The binder covers a mostly helical face of its target, a DNA alkylation repair enzyme from Bacillota (possibly just one domain of it). Leucines, isoleucines and tyrosines line this surface, with charged side chains among them.

Target sequence: MQYFVYDYLLAMKKYVSYDYLLAMKKYVSYDDLFRIEHYVRTKQWWDTIDSLVKIYGYVGLKDKRVDQLMLKWSKDPDKWVRRVAIEHQLLRKDKMDEILLSKIIENNLDSNEFFINKAIGWALRDYSKTNPNWVNDFITRYYDHLSKLSITEGSKYI

Starting binder: SQEERMRRYENGEYTEEDLAMIDKIIKMAQAAKKPIDALELTIILILVLNGQLSVEEAEELIKPFQ

In silico complex, binder last:
Amino acid sequence: MQYFVYDYLLAMKKYVSYDYLLAMKKYVSYDDLFRIEHYVRTKQWWDTIDSLVKIYGYVGLKDKRVDQLMLKWSKDPDKWVRRVAIEHQLLRKDKMDEILLSKIIENNLDSNEFFINKAIGWALRDYSKTNPNWVNDFITRYYDHLSKLSITEGSKYI
Amino acid sequence: SQEERMRRYENGEYTEEDLAMIDKIIKMAQAAKKPIDALELTIILILVLNGQLSVEEAEELIKPFQ
């Protein structure tokens, strides 16, 4: 076995982590999001989309113009663009904008799209670790309009 | 996912051309002066690692950074 191959394994782990993408956080602007939008619209595998979401999430913490962009994207005909909107607040904990979260999920109620319903479930599950009462109230309010997948996933910790 | 990338590597699914392109993009991202350039090169790297870009497609996308 060549040592070159082993070094590649170490480099791949190091350079494709979420922490590496976030290391550039200081220099990523709202305008830079439009440069990467092409990849969101043309490279639509779930793991690619979910990696790109983190960029929108981070910029949204420092630039509130992302809120209106994500609201617009939550109504996009492209389900992968809607998935970015649904997921962009993941891991915000006490910094979650609950009104924005509610509006984005409300725009995607009654969906038959697996990747949308999974994203809704994940967003609700994630936030339930911080505010379980809010998530329980949301699921109760929209019970007849949320998929079973979204309810099952979103209720895991409440 | 990182697990899938490691599985691909362990199963020999990356060609020598793939590995050379991966190495090239890593070096370019590390050398990039503008943060947005490093970010875009990282996106291209993820796509190559996931099998979502060919070597030929990656070569075209990285030209502006060379």

The structures here are computed, and so is every effect, which reflects how a modelled interface is rated and involves no measurement.

At the start, the binder's third helix lays L39, T42 and I43 against target Y20, L21, M24, Y39, L52 and I55, while binder D37 and E40 form salt bridges with target R35. Each mutant is built on the best design so far, the incumbent, and compared with it. Swaps always refer to binder positions.

With L39->F installed, the binder is predicted to be far inferior. The leucine nestles among target L21, M24 and I55, whereas the mutant has no reliable placement. A rigid ring is probably too bulky for that spot.

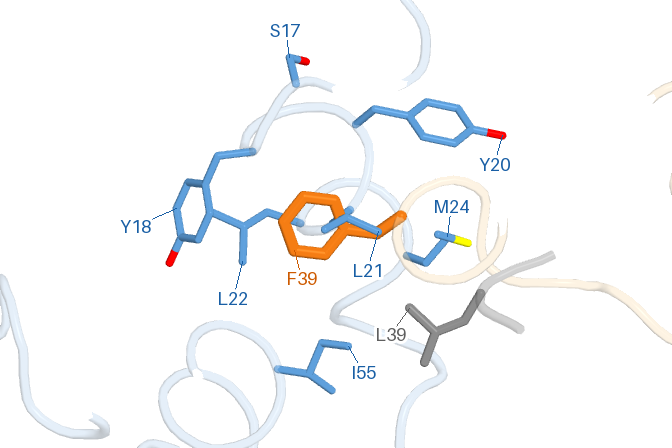
L39->F laid onto the earlier pose near target L21, M24 and I55, with the old side chain gray, the new one orange and target residues blue. Each close-up shows one of several predicted models, with close polar atoms joined by dashes; the description keeps to bonds found in a majority of the models.

As for Q30->Y, the modelled binding ends up far better, and this becomes the incumbent. The glutamine rests on target Y15, yet the tyrosine finds no lasting partner. Instead the binder repositions, bringing its Y14 onto target L10 and its L19 onto target Y6 and L10, while its L45 and I46 leave target V16. Any benefit seems indirect.

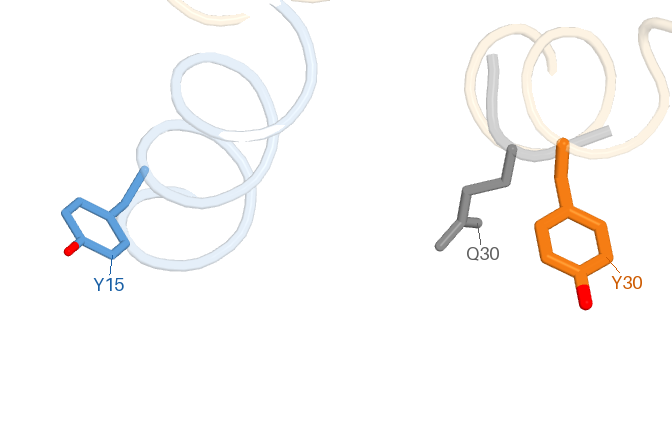
Q30->Y beside target Y15.

The Y14->L change seems to hurt predicted binding badly. The loop tyrosine lies on target L10, but leucine only grazes target L9. The binder moves, and its L19 loses target Y6 and L10 too, suggesting that this loop helps hold the arrangement together.

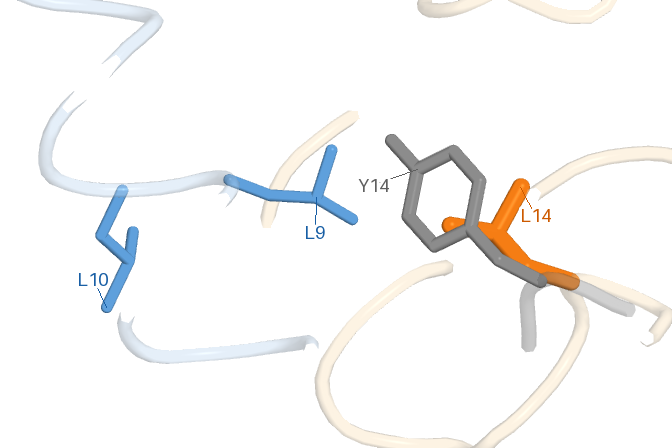
Y14->L with target L9 and L10.

The pair L47->R and L49->F underperforms the incumbent by a wide computed margin. Arginine keeps target Y39 and hydrogen bonds to the backbone of target Y39 and T42, but gives up T48. Phenylalanine trades target L10, K13 and K14 for L9 and V16 as the binder shifts. Neither swap can be blamed individually.

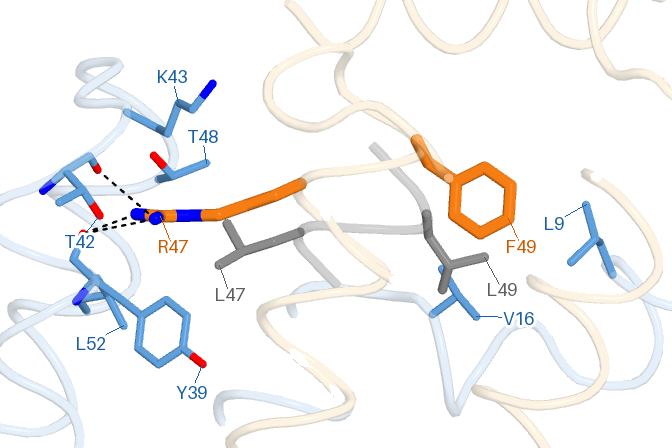
L47->R and L49->F among target L9, V16, Y39, T42 and T48.

If Q2->M is applied, binding is expected to drop sharply. The glutamine sits against target K43, while methionine lands on target K13 and V16. In the altered pose binder M6 loses target W45. A greasy side chain may draw the first helix toward a competing patch.

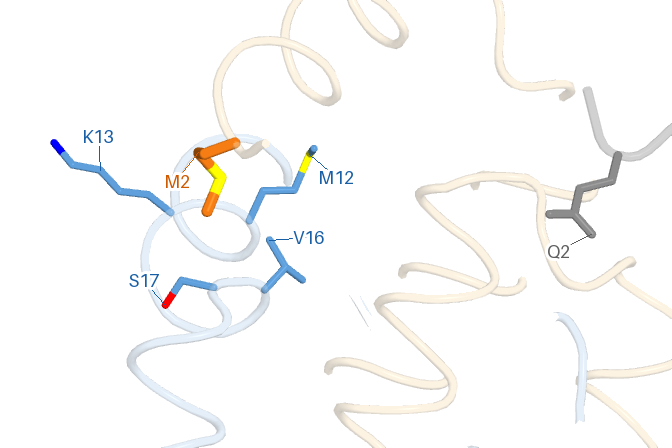
Q2->M near target K13 and V16, with the old binder laid onto the new pose.

A note on E57->D: it weakens predicted affinity. The glutamate, in the fourth helix, forms a salt bridge with target K43. Aspartate has the same charge but makes no stable contact, presumably because it is a carbon too short. Binder N50 also loses its hydrogen bond to target K14.

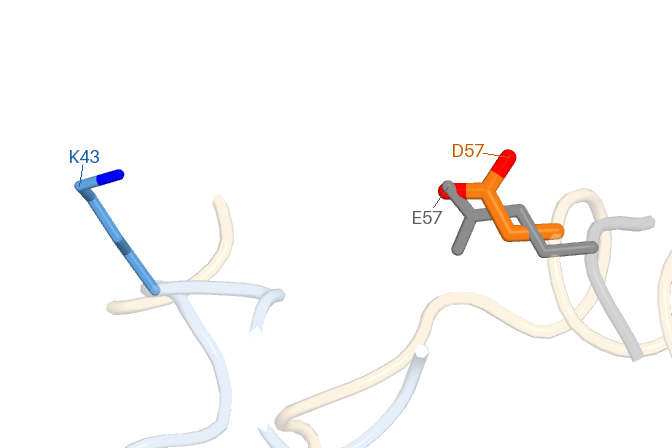
E57->D with target K43.

With L47->M in place, the model gives a superior binder, which takes over as incumbent. Leucine touches target Y39 and T48, and methionine keeps Y39. Binder Q2 gains a hydrogen bond to the backbone of target K43, binder L39 reaches target I36, and binder Q52 meets target W45. The flexible chain may let its neighbours settle.

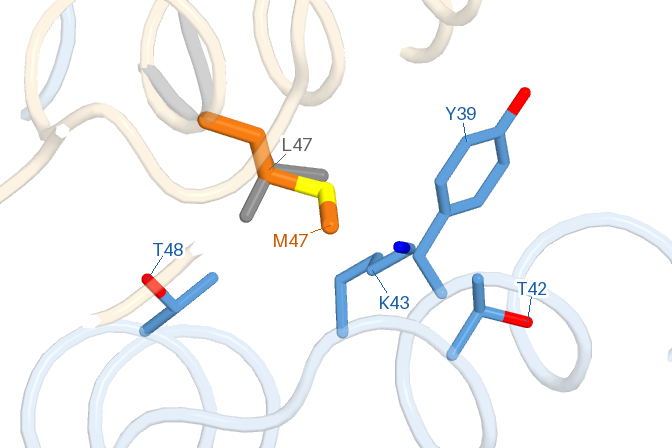
L47->M among target Y39, T42, K43 and T48.

As for Q2->M on this new background, computed binding ends up far worse. The glutamine now hydrogen bonds to the backbone of target K43 and Q44, which a methionine side chain cannot mimic. It again goes to target K13, and the displaced binder loses its M6 contact with target W45.

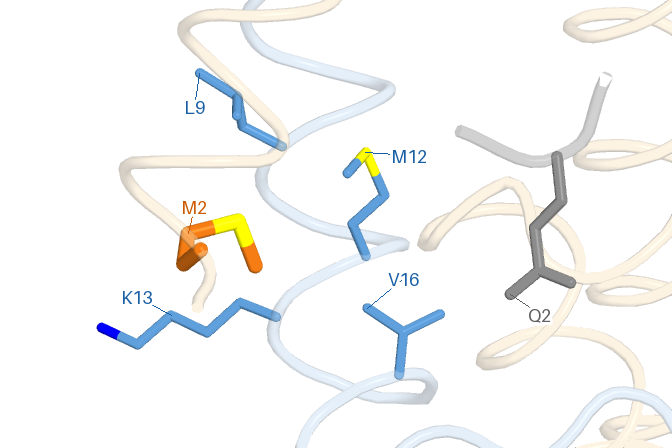
Q2->M near target K13, with the old binder laid onto the new pose.

Combining L39->W with M47->A seems to hurt a great deal in the prediction. The leucine fits among target L21, M24, I36 and I55, and the methionine covers target Y39, but the mutant cannot be placed with confidence. Crowding by tryptophan would echo the phenylalanine result, though alanine's lost bulk could also contribute.

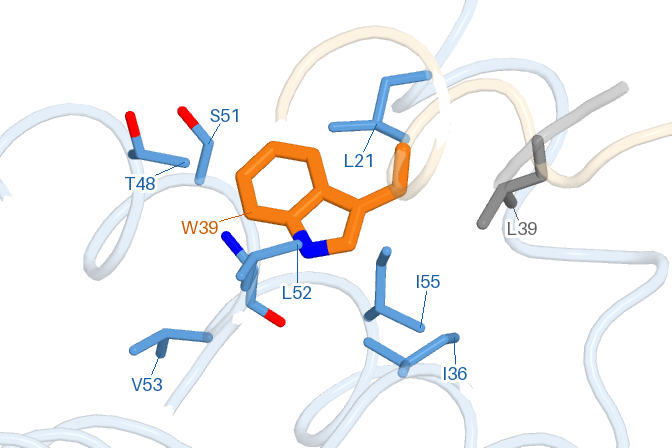
L39->W laid onto the earlier pose among target L21, I36, L52 and I55.

Set against the incumbent, P35->M is predicted to fall far behind. Proline, at the start of the third helix, leans on target Y27. Methionine keeps that and adds target M24, but the binder shifts, pulling its Q2 and M6 off target K43 and W45. The extra local contact apparently does not pay for this.

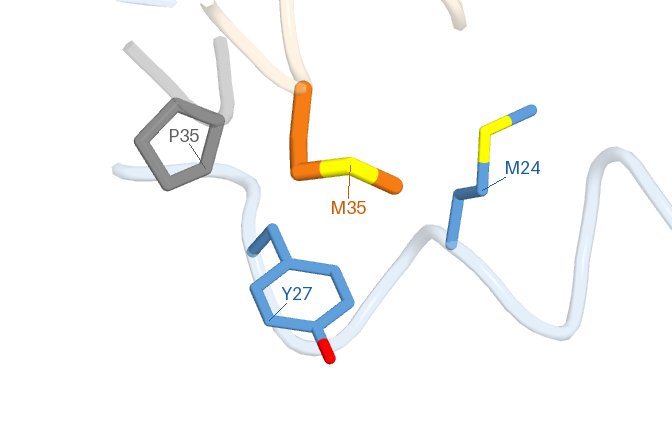
P35->M with target M24 and Y27.

If Y14->I goes in, modelled binding stays about flat, and the incumbent keeps its place. Isoleucine rests on target L10 just as tyrosine does, so the ring looks dispensable if that contact survives. The contacts don't reveal why leucine, on an earlier background, behaved differently.

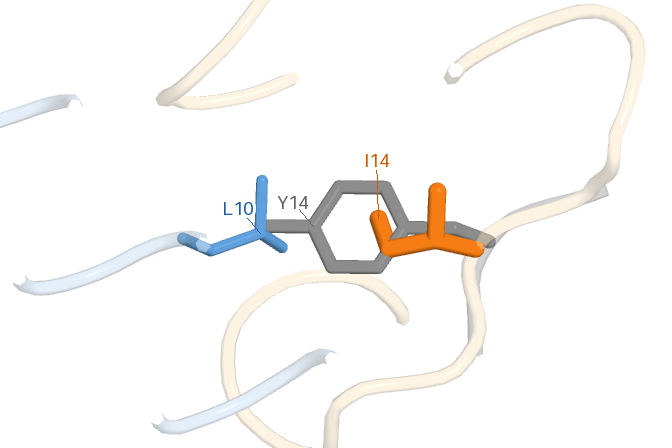
Y14->I against target L10.

Regarding A29->I, it lowers computed affinity. The alanine, in the second helix, has no regular partner, while isoleucine reaches target Y15 and Y20. The pose changes, costing binder Q2 its hydrogen bond to target K43 and binder M6 its contact with target W45. Again, new hydrophobic packing seems to come at the expense of the existing fit.

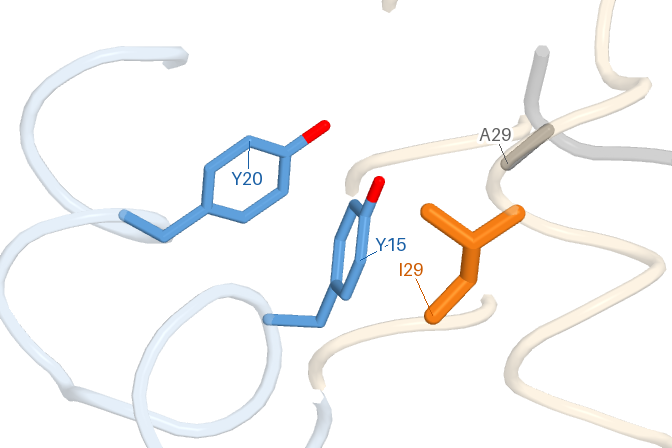
A29->I with target Y15 and Y20.

With Q2->S installed, the predicted binder is an inferior one. Glutamine's hydrogen bonds to the backbone of target K43 and Q44 disappear, and serine sits by target V16 in a shifted pose. Since both small, polar serine and long, greasy methionine lose out, the position probably needs reach and hydrogen bonding together.

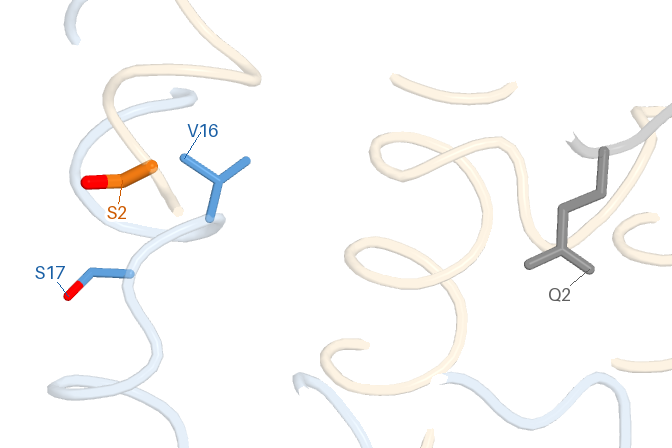
Q2->S near target V16 and S17, with the old binder laid onto the new pose.

As for Q52->E, the binder is expected to bind far worse. This loop glutamine lies against target W45 and hydrogen bonds to target T48 and the K43 backbone. With glutamate, no dependable pose emerges. The shape is similar, but an amide donor has become a charge that is probably costly to bury.

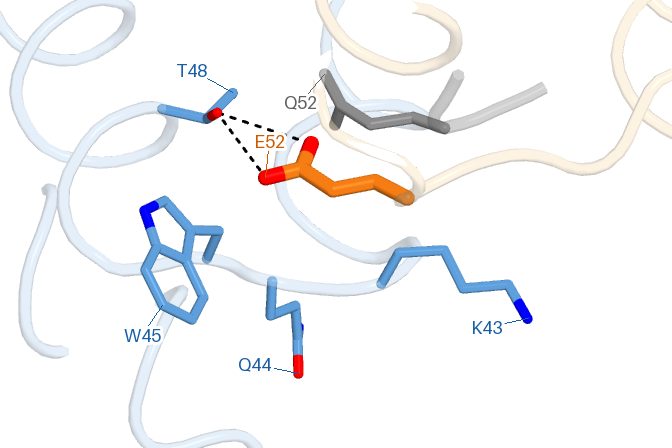
Q52->E among target K43, Q44, W45 and T48.

The I43->N change appears very damaging to predicted binding. Isoleucine sits amid target L21, I36, Y39 and L52, and the asparagine mutant has no convincing docked position. A polar amide would shed water there with little to bond to in return.

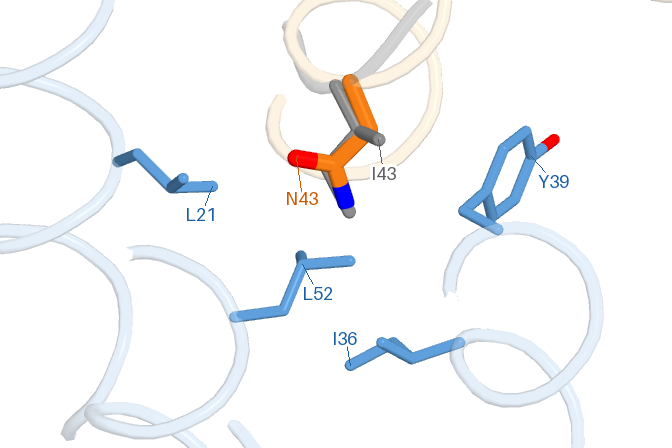
I43->N laid onto the earlier pose among target L21, I36, Y39 and L52.

Together, I25->L and Y30->Q outperform the incumbent in the model and are carried forward. Neither second-helix position holds a consistent target contact before or after, so the contacts don't explain the gain, and the credit can't be split. Position 30 is back to its original glutamine, so tyrosine is not required on this background.

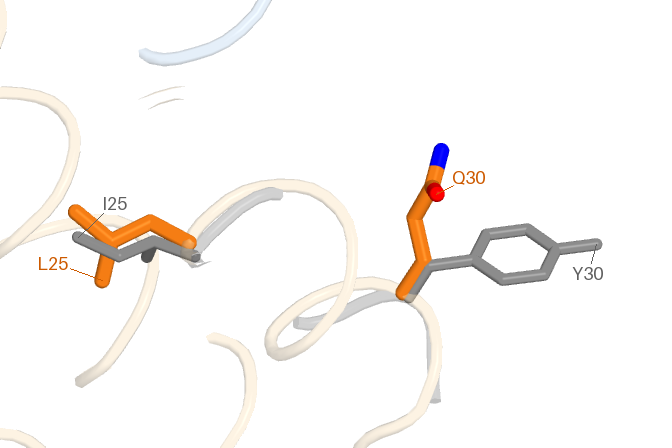
I25->L and Y30->Q, with no target residue close enough to be drawn.

If L19->N is applied, predicted binding goes down. Leucine covers target Y6 and L10, and asparagine holds neither. The binder shifts, its Y14 leaving target L10 and its I26 leaving target K13. This patch seems to call for a nonpolar side chain.

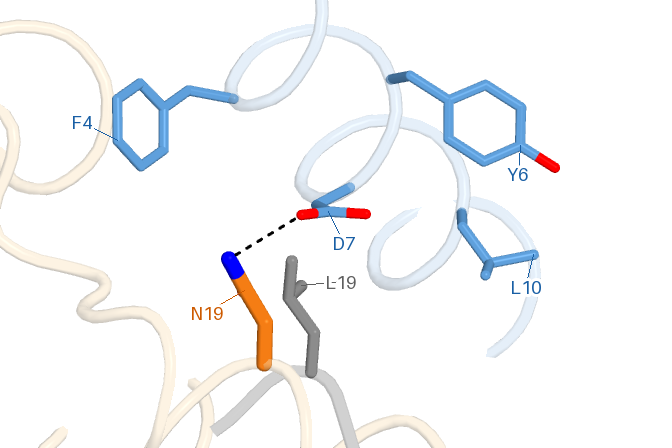
L19->N near target Y6, D7 and L10.

A note on P35->Q: it greatly weakens modelled affinity. Proline's contact with target Y27 is lost, and glutamine finds no replacement. Methionine kept Y27 and still fared badly, so proline's compact ring, or its shaping of the helix start, may be what matters.

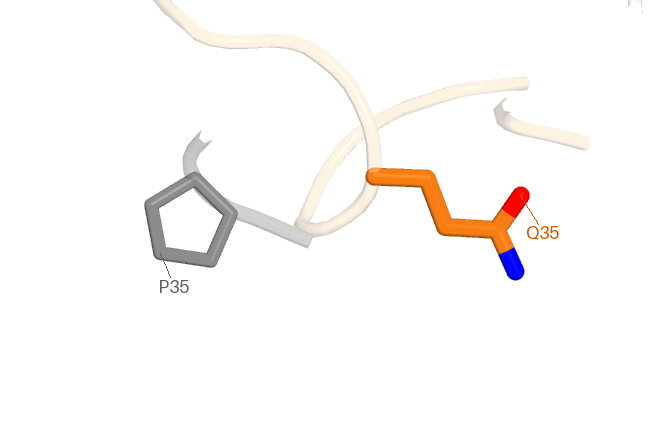
P35->Q with the old binder laid onto the new pose and no target residue close enough to be drawn.

The best design overall carries just I25->L and L47->M relative to the start. It is predicted to bind far better than the starting binder, with a confidently modelled interface.

Final binder: SQEERMRRYENGEYTEEDLAMIDKLIKMAQAAKKPIDALELTIILIMVLNGQLSVEEAEELIKPFQ

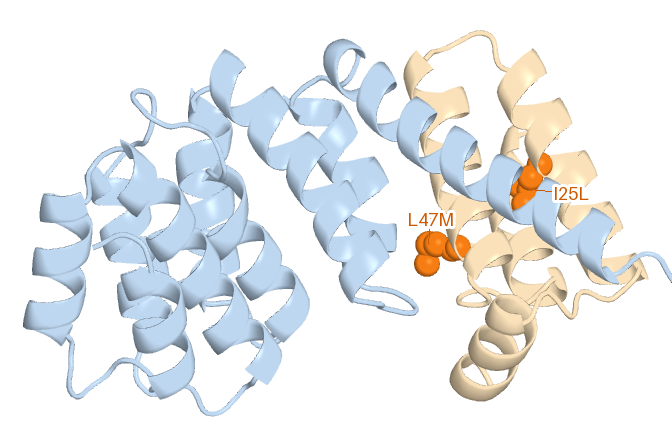
The whole final complex, with the target pale blue, the binder pale orange and side chains that differ from the start as orange spheres.

For this target, the predictions favor an aliphatic core on the binder's third helix: L39 and I43 against target L21, M24, I36, Y39, L52 and I55, with flexible M47 beside target Y39 and proline at 35 against target Y27. A second nonpolar patch, on target Y6 and L10, suits binder L19 and a tyrosine or isoleucine at 14. Around target K43 to T48, they favor glutamines at binder positions 2 and 52 and a glutamate at 57 long enough to reach the lysine. Binder D37 and E40 still pair with target R35, though neither was varied.

The predictions argue against aromatic bulk at 39, polar side chains at 19 or 43, a negative charge at 52, and hydrophobic additions at 2, 29 or 35 that pick up local contacts while moving the whole binder.